# Fitting an antibody Fv to a helical TPR surface

How does an antibody grip helices that set acidic, basic and nonpolar side chains close together? Burying a nonpolar group is usually favorable, but stripping water from a charged neighbor is costly unless it finds a partner. The target here, a TPR repeat-containing protein from Nostocales, poses this problem.

Target sequence: MEIKERIGNIEGKAVTLHCLGILYANKGEIDQAIALYNQSLELNERIGNVQTKAATLHQLGILYANKGEIDQAIALYN

Starting design: VH: QVQLVQSGAEVKKPGASVKVSCKASGYSFNISSINWVRQAPGQGLEWMGWITPSVGDTNYAQKVQGRVTMTADTSTSTAYMDLRSLRSDDTAVYYCARLDLRDYYLGMDVWGQGTTVTVSS VL: DIVMTQTPLSLSVTPGQPASISCKSSQSLVRSNGNTSLYWYLQKPGQPPQLLIYKVSNRFSGVPDRFSGSGSGTDFTLKISRVEAEDVGIYYCMQSYNLEDTFGQGTKVEIK

Modelled complex:
């Protein structure tokens, strides 16, 4: 598999994970939403996609603030 | 207690397939990824890929791309690795390992006991 | 592919003496967020690997403080301040920077 095609596949997976994270968060399944957002972040870090990371970091900050983990939420925004 | 328990040893002929199972217990299966790592006799560790069981997403090492399929059954908390078109150099101990996605920077923190797959004519 | 090169490949240590293992990556492991994707695993005889160190220098839960990791960029070191009998095994560094995780060749540590 060519490296460009492989990067595109990983980018698509990262988008899917982010979107599923939103759905699980809306269902109130916070730990699973965090897990999916974190994997989306990790995949974007591996391929160097900084724009999608910003959106995912924002969603994570909201989830941690809602859990009362304010220090962790603040760390994500820095 | 967090645990990964793998299926038993397999002996296969070249050209056959093998499917190794990895059953998780003691934690929420859906918040993790399951990695597969193999070790040929007397050799080092070789990463094969991972699966995210809650969504079925996978990432395979290029060396095994096209011959491997990783799946998961969330209802039984079991991950599977199916390796096809076996060759003698696929002889190895195959490990599954958990990565907790809530702390993914932590790495592979829980490992199964290993499954020996022997490919011989 | 990122190549991980360990030296030495074998190390024989008198009990209570220090040990040092080098790991060099073929490219920088520093991500844009400053994190460095470098890990150390120990495989004791007859056992699966176990996590020792994550992100260069962080000890995993339960790992004794005689283990320390250091390094930056492409050059990394695992140190054992006083080797004990239970530390025998093969030590692997691993990177998770790009699309594929890769391990070093392993360093076998023995007691002499």
């Amino acid at each position: 598999m060519e490296i460009k095609e492989r990067i595109g596949n990983i980018e698509g997976k990262a988008v899917t994970l982010h979107c599923l994270g939103i759905l699980y968060a809306n269902k109130g399944e916070i730990d699973q939403a965090i897990a999916l957002y974190n994997q989306s972040l990790e995949l974007n870090e591996r391929i160097g996609n900084v724009q999608t990371k910003a959106a995912t970091l924002h969603q994570l900050g909201i989830l941690y603030a809602n859990k009362g983990e304010i220090d962790q939420a603040i760390a994500l925004y820095n | 207690q967090v645990q990964l328990v793998q299926s038993g040893a397999e002996v296969k002929k070249p050209g056959a397939s093998v499917k190794v199972s990895c059953k998780a217990s003691g934690y929420s299966f859906n918040i993790s990824s399951i990695n597969w790592v193999r070790q040929a006799p007397g050799q080092g560790l070789e990463w094969m890929g991972w699966i995210t069981p809650s969504v079925g997403d996978t990432n395979y090492a290029q060396k095994v791309q096209g011959r491997v399929t990783m799946t998961a059954d969330t209802s039984t908390s079991t991950a599977y690795m199916d390796l096809r078109s076996l060759r003698s150099d696929d002889t190895a101990v195959y490990y599954c390992a958990r990565l907790d996605l809530r702390d993914y920077y932590l790495g592979m923190d829980v490992w199964g006991q290993g499954t020996t797959v022997t490919v011989s004519s | 592919d990122i190549v991980m090169t360990q030296t030495p490949l074998s190390l024989s240590v008198t009990p209570g003496q220090p040990a040092s293992i080098s790991c060099k990556s073929s490219q920088s492991l520093v991500r844009s967020n400053g994190n460095t994707s470098l890990y150390w695993y120990l495989q004791k005889p007859g056992q699966p690997p176990q996590l020792l160190i994550y992100k260069v220098s962080n000890r995993f839960s339960g790992v004794p403080d005689r283990f320390s990791g250091s390094g930056s960029g492409t050059d990394f070191t695992l140190k054992i301040s006083r080797v004990e009998a239970e530390d025998v095994g093969i030590y692997y560094c691993m990177q998770s920077y790009n699309l594929e995780d890769t391990f070093g060749q392993g360093t076998k540590v023995e007691i002499k």

Every structure and effect on binding below comes from computation, not experiment. Binder residues are labelled VH or VL, and numbering runs sequentially along each chain rather than by an antibody scheme. Each variant is built on and compared with the baseline, the best design so far.

## VH W50S and VL S96W

I only have budget for variants predicted to improve binding. Does VH W50S with VL S96W qualify?

Prediction: It doesn't; binding goes down. In the starting design, VH W50 rests against target Q39 and L43, while VL S96 grazes target R46. The variant cannot be placed reliably, so its contacts are unknown. Losing one large ring, crowding in another, or both could be responsible.

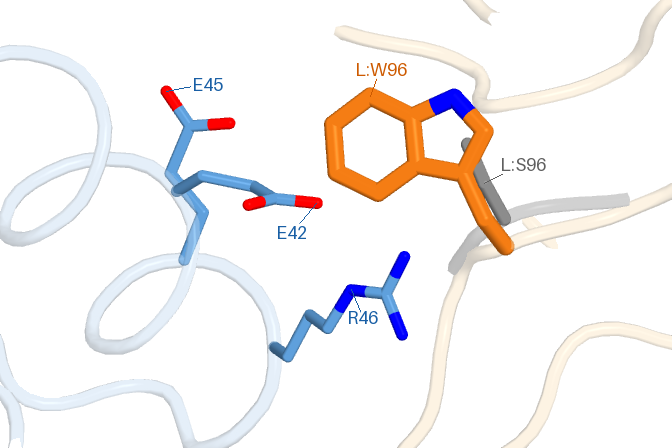
VL S96W beside target E42, E45 and R46, with the old side chain gray, the new one orange and target residues blue. Here and below, any dashes link polar atoms that lie close in one sampled model; only those that persist from model to model count as bonds in the text.

## VH Y105R and VL N98G

Do VH Y105R and VL N98G improve, impair or maintain binding?

Prediction: They likely improve it, and both enter the baseline. VH Y105 has no stable contact, whereas the arginine forms a salt bridge with target E45. VL position 98 hydrogen-bonds to target R46 through its backbone, which glycine preserves. Nearby, VL L99 gains contact with target I7, though some packing is lost elsewhere. The charge pair is a plausible contributor, but neither mutation is tested alone.

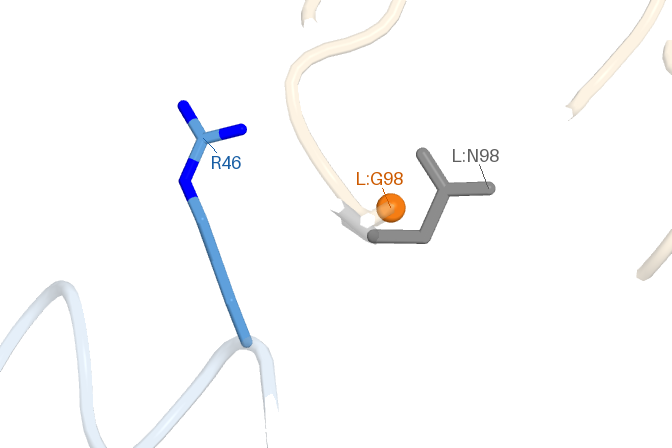
VL N98G beside target R46.

## VH N30T and VH R105Y

Do VH N30T and VH R105Y leave the Fv binding better or worse than the baseline?

Prediction: Neither; binding looks about equal, so the baseline stands. Threonine at VH 30 replaces packing against target Q32 with hydrogen bonds. Tyrosine at VH 105 trades the salt bridge to target E45 for a hydrogen bond, while VH Y104 loses its own bond to that glutamate. Gains and losses may cancel.

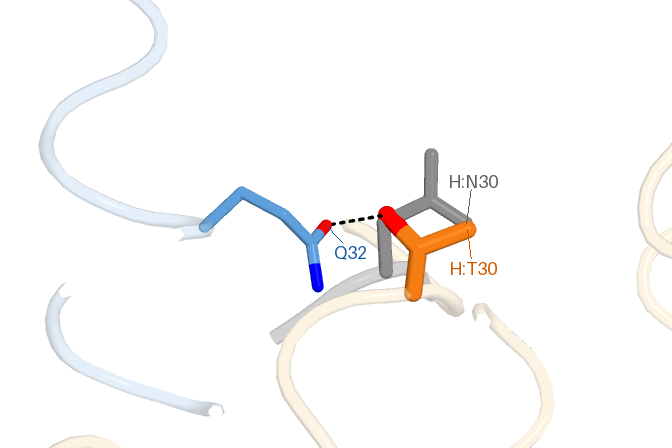
VH N30T beside target Q32.

## VH T52V and VH S54L

Does the variant with VH T52V and VH S54L bind less well than the baseline?

Prediction: No, just as well, though it is not adopted. Valine lies against target Q39, where threonine makes a hydrogen bond. Leucine gives up serine's backbone hydrogen bond to target Y24 and nestles among target Y24, Q32 and L36. Added packing seems to repay the lost polar bonds and no more.

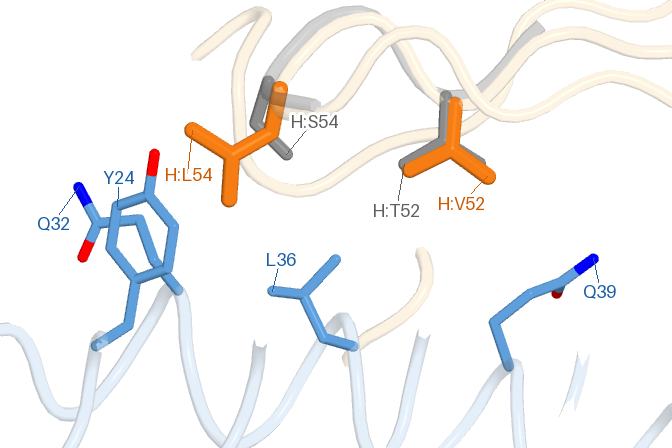
VH T52V and VH S54L with target Y24, Q32, L36 and Q39.

## VH I31V and VL D101F

If only predicted gains earn a place, does VH I31V with VL D101F qualify?

Prediction: It doesn't; binding drops. In the baseline, VH I31 touches target D31 and A35, and VL D101 forms a salt bridge with target R46. No dependable bound structure emerges for the variant. Phenylalanine cannot supply that charge pair, a likely cost, but the shorter valine may also matter.

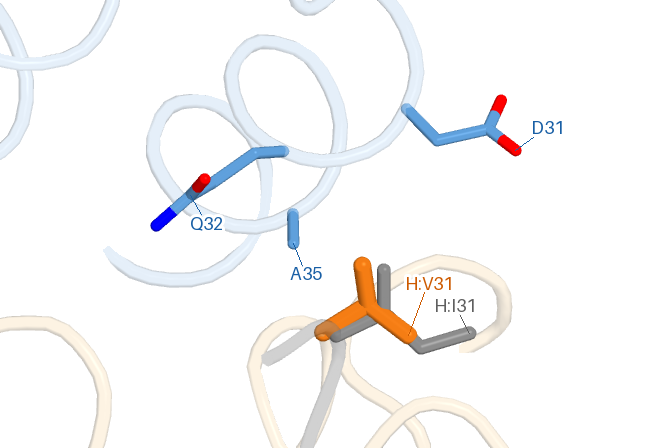
VH I31V with target D31, Q32 and A35.

## VH I31L

Would you expect VH I31L to improve, impair or maintain binding?

Prediction: It likely maintains it, and isoleucine stays. Leucine keeps the contact with target D31 and exchanges target A35 for Q32, to which VH N30 gains a backbone hydrogen bond. This spot apparently accepts either branching pattern in a nonpolar side chain of the same size.

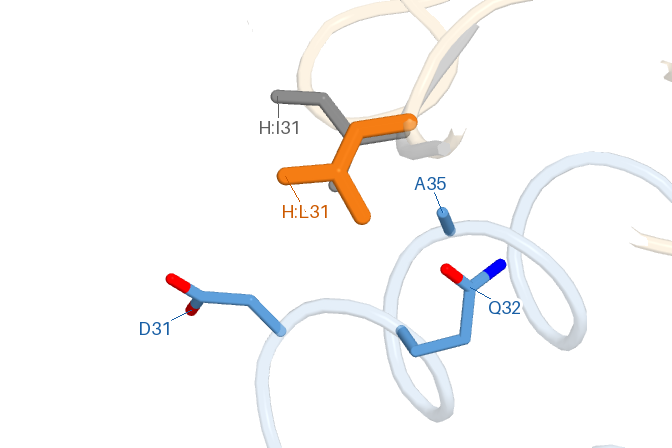
VH I31L with target D31, Q32 and A35.

## VH R105Y and VL S96G

Is binding better or worse with VH R105Y and VL S96G?

Prediction: Neither; it is about level, and the baseline holds. The tyrosine makes no lasting contact, and target E45 loses its salt bridges to VH R105 and VL R31. In exchange, VL R31 pairs with target E42, and the glycine backbone hydrogen-bonds to target R46, which serine only brushes. The polar network seems able to rearrange and compensate.

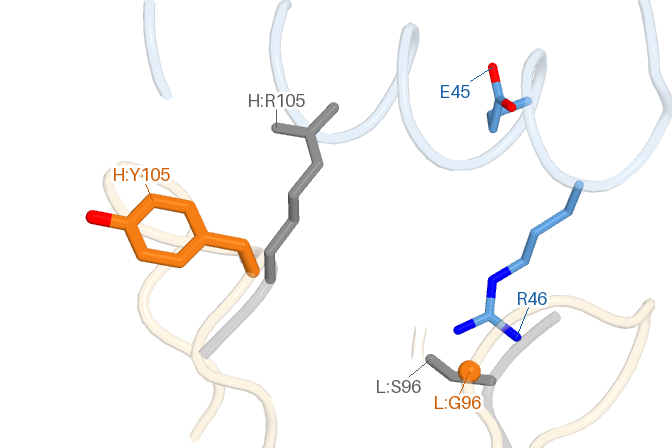
VL S96G and VH R105Y with target E45 and R46.

## VH N30T and VL S96A

Does combining VH N30T with VL S96A weaken binding?

Prediction: No, it binds about as well, and neither mutation is kept. Threonine again swaps packing for hydrogen bonds to target Q32. Alanine, like serine, scarcely reaches target E42 and R46. The new bonds may bring little because they replace bonds to water.

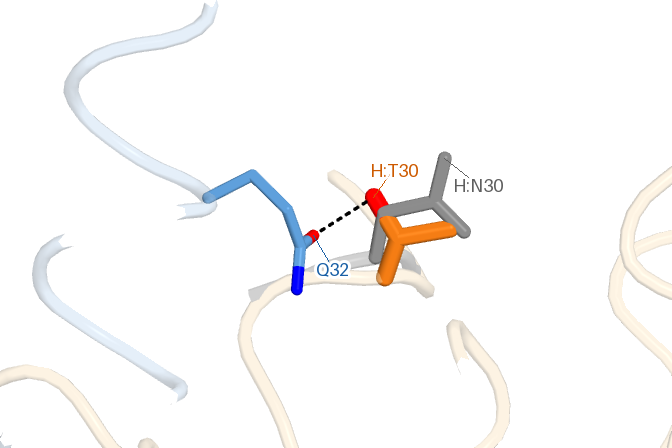
VH N30T beside target Q32.

## VH Y104E

On a budget reserved for predicted improvements, does VH Y104E qualify?

Prediction: It doesn't; binding falls. The tyrosine lies against target N38 and E42 and hydrogen-bonds to target E45. The variant's placement is uncertain, but glutamate removes the ring and would bring negative charge toward two target carboxylates. Both effects plausibly hurt.

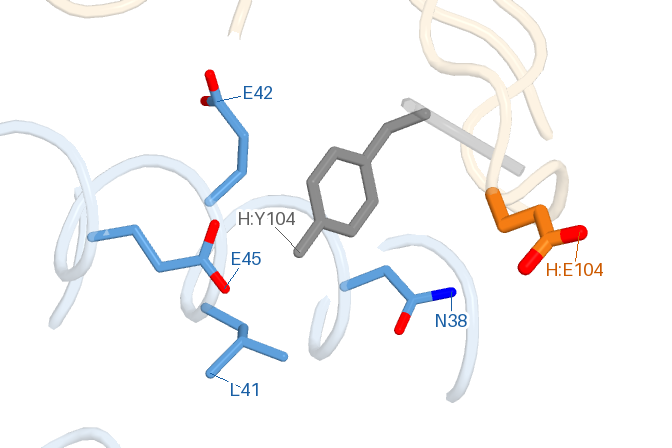
VH Y104E, laid onto the baseline's pose, with target N38, L41, E42 and E45.

## VL S96W and VL D101Y

Should VL S96W with VL D101Y improve, impair or maintain binding?

Prediction: It likely impairs it severely. In the baseline, VL S96 skims target E42 and R46, and VL D101 pairs with that arginine. The variant yields no trustworthy complex. Two bulky rings may crowd the area while removing the arginine's partner. This fits the earlier predicted losses involving VL S96W and VL D101F, although none isolates either position.

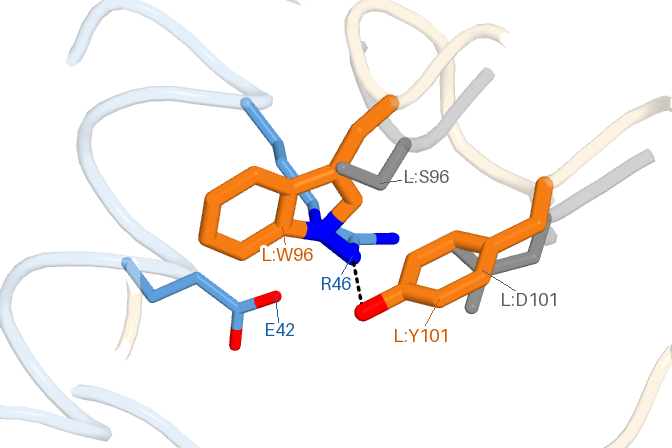
VL S96W and VL D101Y with target E42 and R46.

## VH I31N and VL R31E

Do VH I31N and VL R31E leave the Fv binding better or worse?

Prediction: Worse. VL R31 leans on target E45 and R46, holding the former by a salt bridge and a hydrogen bond to its backbone. Glutamate loses these contacts and sits near the like charge of target E45. Asparagine at VH 31 keeps target D31 but loses A35, and VL L99 loses target I10. Charge reversal is a reasonable suspect, though the mutations are not separated.

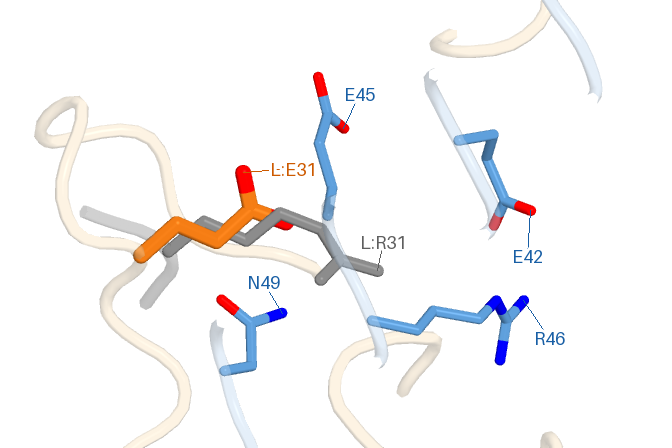
VL R31E with target E42, E45, R46 and N49.

## VH D57I

Does the VH D57I variant bind less well than the baseline?

Prediction: No, it binds far better and becomes the baseline. Aspartate touches only target L17, while isoleucine spreads across target K13, T16 and L17. VH N59 also gains a hydrogen bond to target K13. This lone mutation earns the credit. Isoleucine probably suits the leucine, the threonine methyl and the lysine's hydrocarbon stem, and avoids the cost of burying a carboxylate.

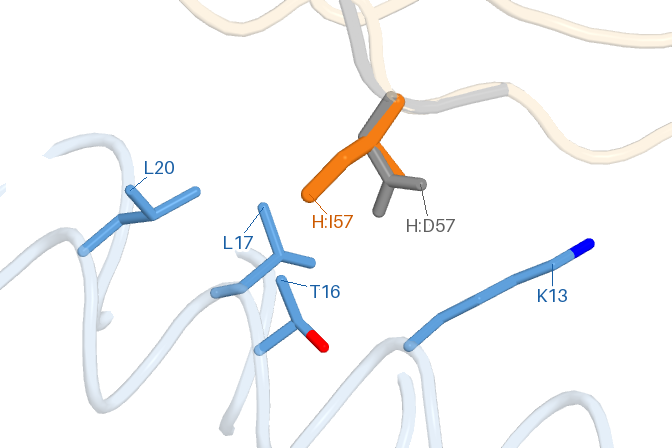
VH D57I with target K13, T16, L17 and L20.

## VL S96A and VL Y97F

I can only pay for an expected gain. Does VL S96A with VL Y97F qualify?

Prediction: It doesn't; binding is flat. Before and after, both positions make only glancing contact with target R46, as VL 96 also does with target E42. Each mutation removes a hydroxyl that apparently contributes little.

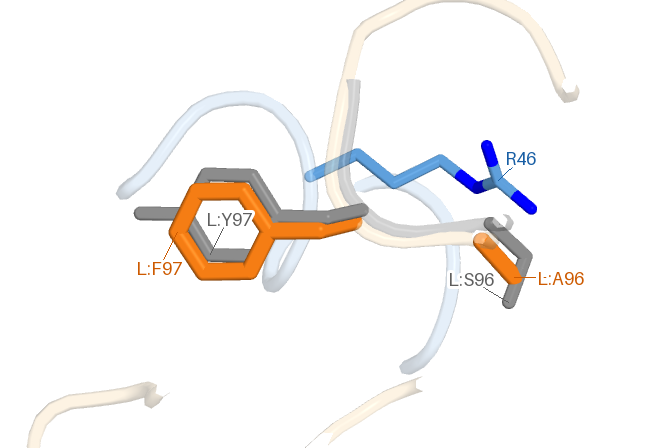
VL S96A and VL Y97F beside target R46.

## VH L101H and VH Y104V

What is your estimate for VH L101H with VH Y104V: is binding improved, impaired or maintained?

Prediction: Likely impaired, so the baseline stays. Histidine retains leucine's packing against target A35 and Q39 and its backbone hydrogen bond to target N38. Valine loses tyrosine's hold on target N38, E42 and E45, and the salt bridges from VH R105 and VL R31 to target E45 disappear. Together with VH Y104E, this suggests that the tyrosine matters, without clearing the histidine.

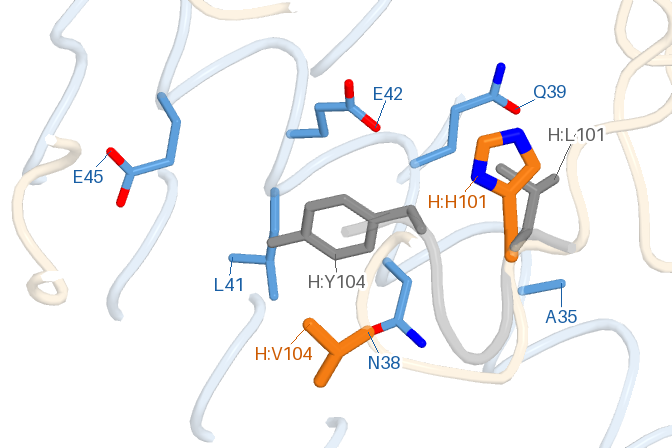
VH L101H and VH Y104V with target A35, N38, Q39, L41, E42 and E45.

## VH L99K and VH D103I

With VH L99K and VH D103I, does the Fv bind the target better or worse than the baseline does?

Prediction: Better, and both are kept. Neither original residue contacts the target consistently. Lysine forms a salt bridge with target E42, despite lying near target R46, and isoleucine just reaches target N38. VH R105 also engages target E42, though other contacts lapse, including VL R31's salt bridge to target E45. Both mutations make CDR-H3 more positive, which may suit these glutamates, but their shares are unknown.

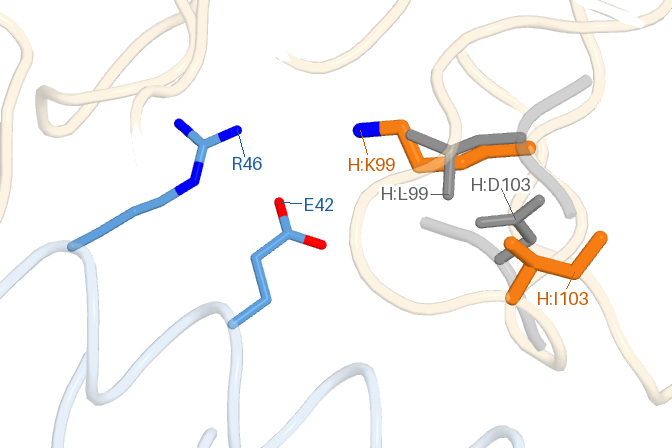
VH L99K and VH D103I with target E42 and R46.

## What this target wants from a binder

The best design carries VH D57I, L99K, D103I and Y105R, plus VL N98G. It is predicted to bind far better than the start, with a confidently modelled interface.

Final design: VH: QVQLVQSGAEVKKPGASVKVSCKASGYSFNISSINWVRQAPGQGLEWMGWITPSVGITNYAQKVQGRVTMTADTSTSTAYMDLRSLRSDDTAVYYCARKDLRIYRLGMDVWGQGTTVTVSS VL: DIVMTQTPLSLSVTPGQPASISCKSSQSLVRSNGNTSLYWYLQKPGQPPQLLIYKVSNRFSGVPDRFSGSGSGTDFTLKISRVEAEDVGIYYCMQSYGLEDTFGQGTKVEIK

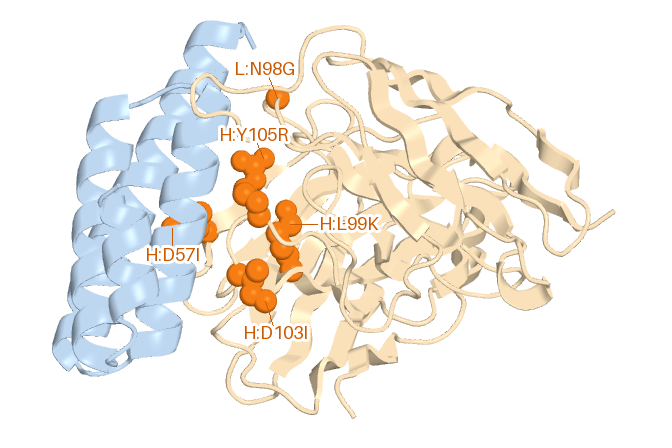
The whole final complex, target pale blue and binder pale orange, with side chains that differ from the start as orange spheres.

The predictions most clearly favor nonpolar isoleucine at VH 57, against target K13, T16 and L17, and tyrosine at VH 104, along target N38, L41, E42 and E45. They also favor designs with matched charges: VH K99 and R105 facing the target's E42 and E45 patch, VL D101 facing target R46, and VL E100 facing target R6. Further packing comes from VH W50, VH L101, VL R31 and VL L99, though none is tested alone.

The predictions disfavor acidic residues at VH 104 or VL 31, and variants that shrink VH W50 or put aromatic rings at VL 96 or 101; apart from VH Y104E, these warnings rest on paired mutations. Small residues at VL 96, leucine at VH 31 and added hydrogen bonds to target Q32 appear tolerated, with no predicted gain.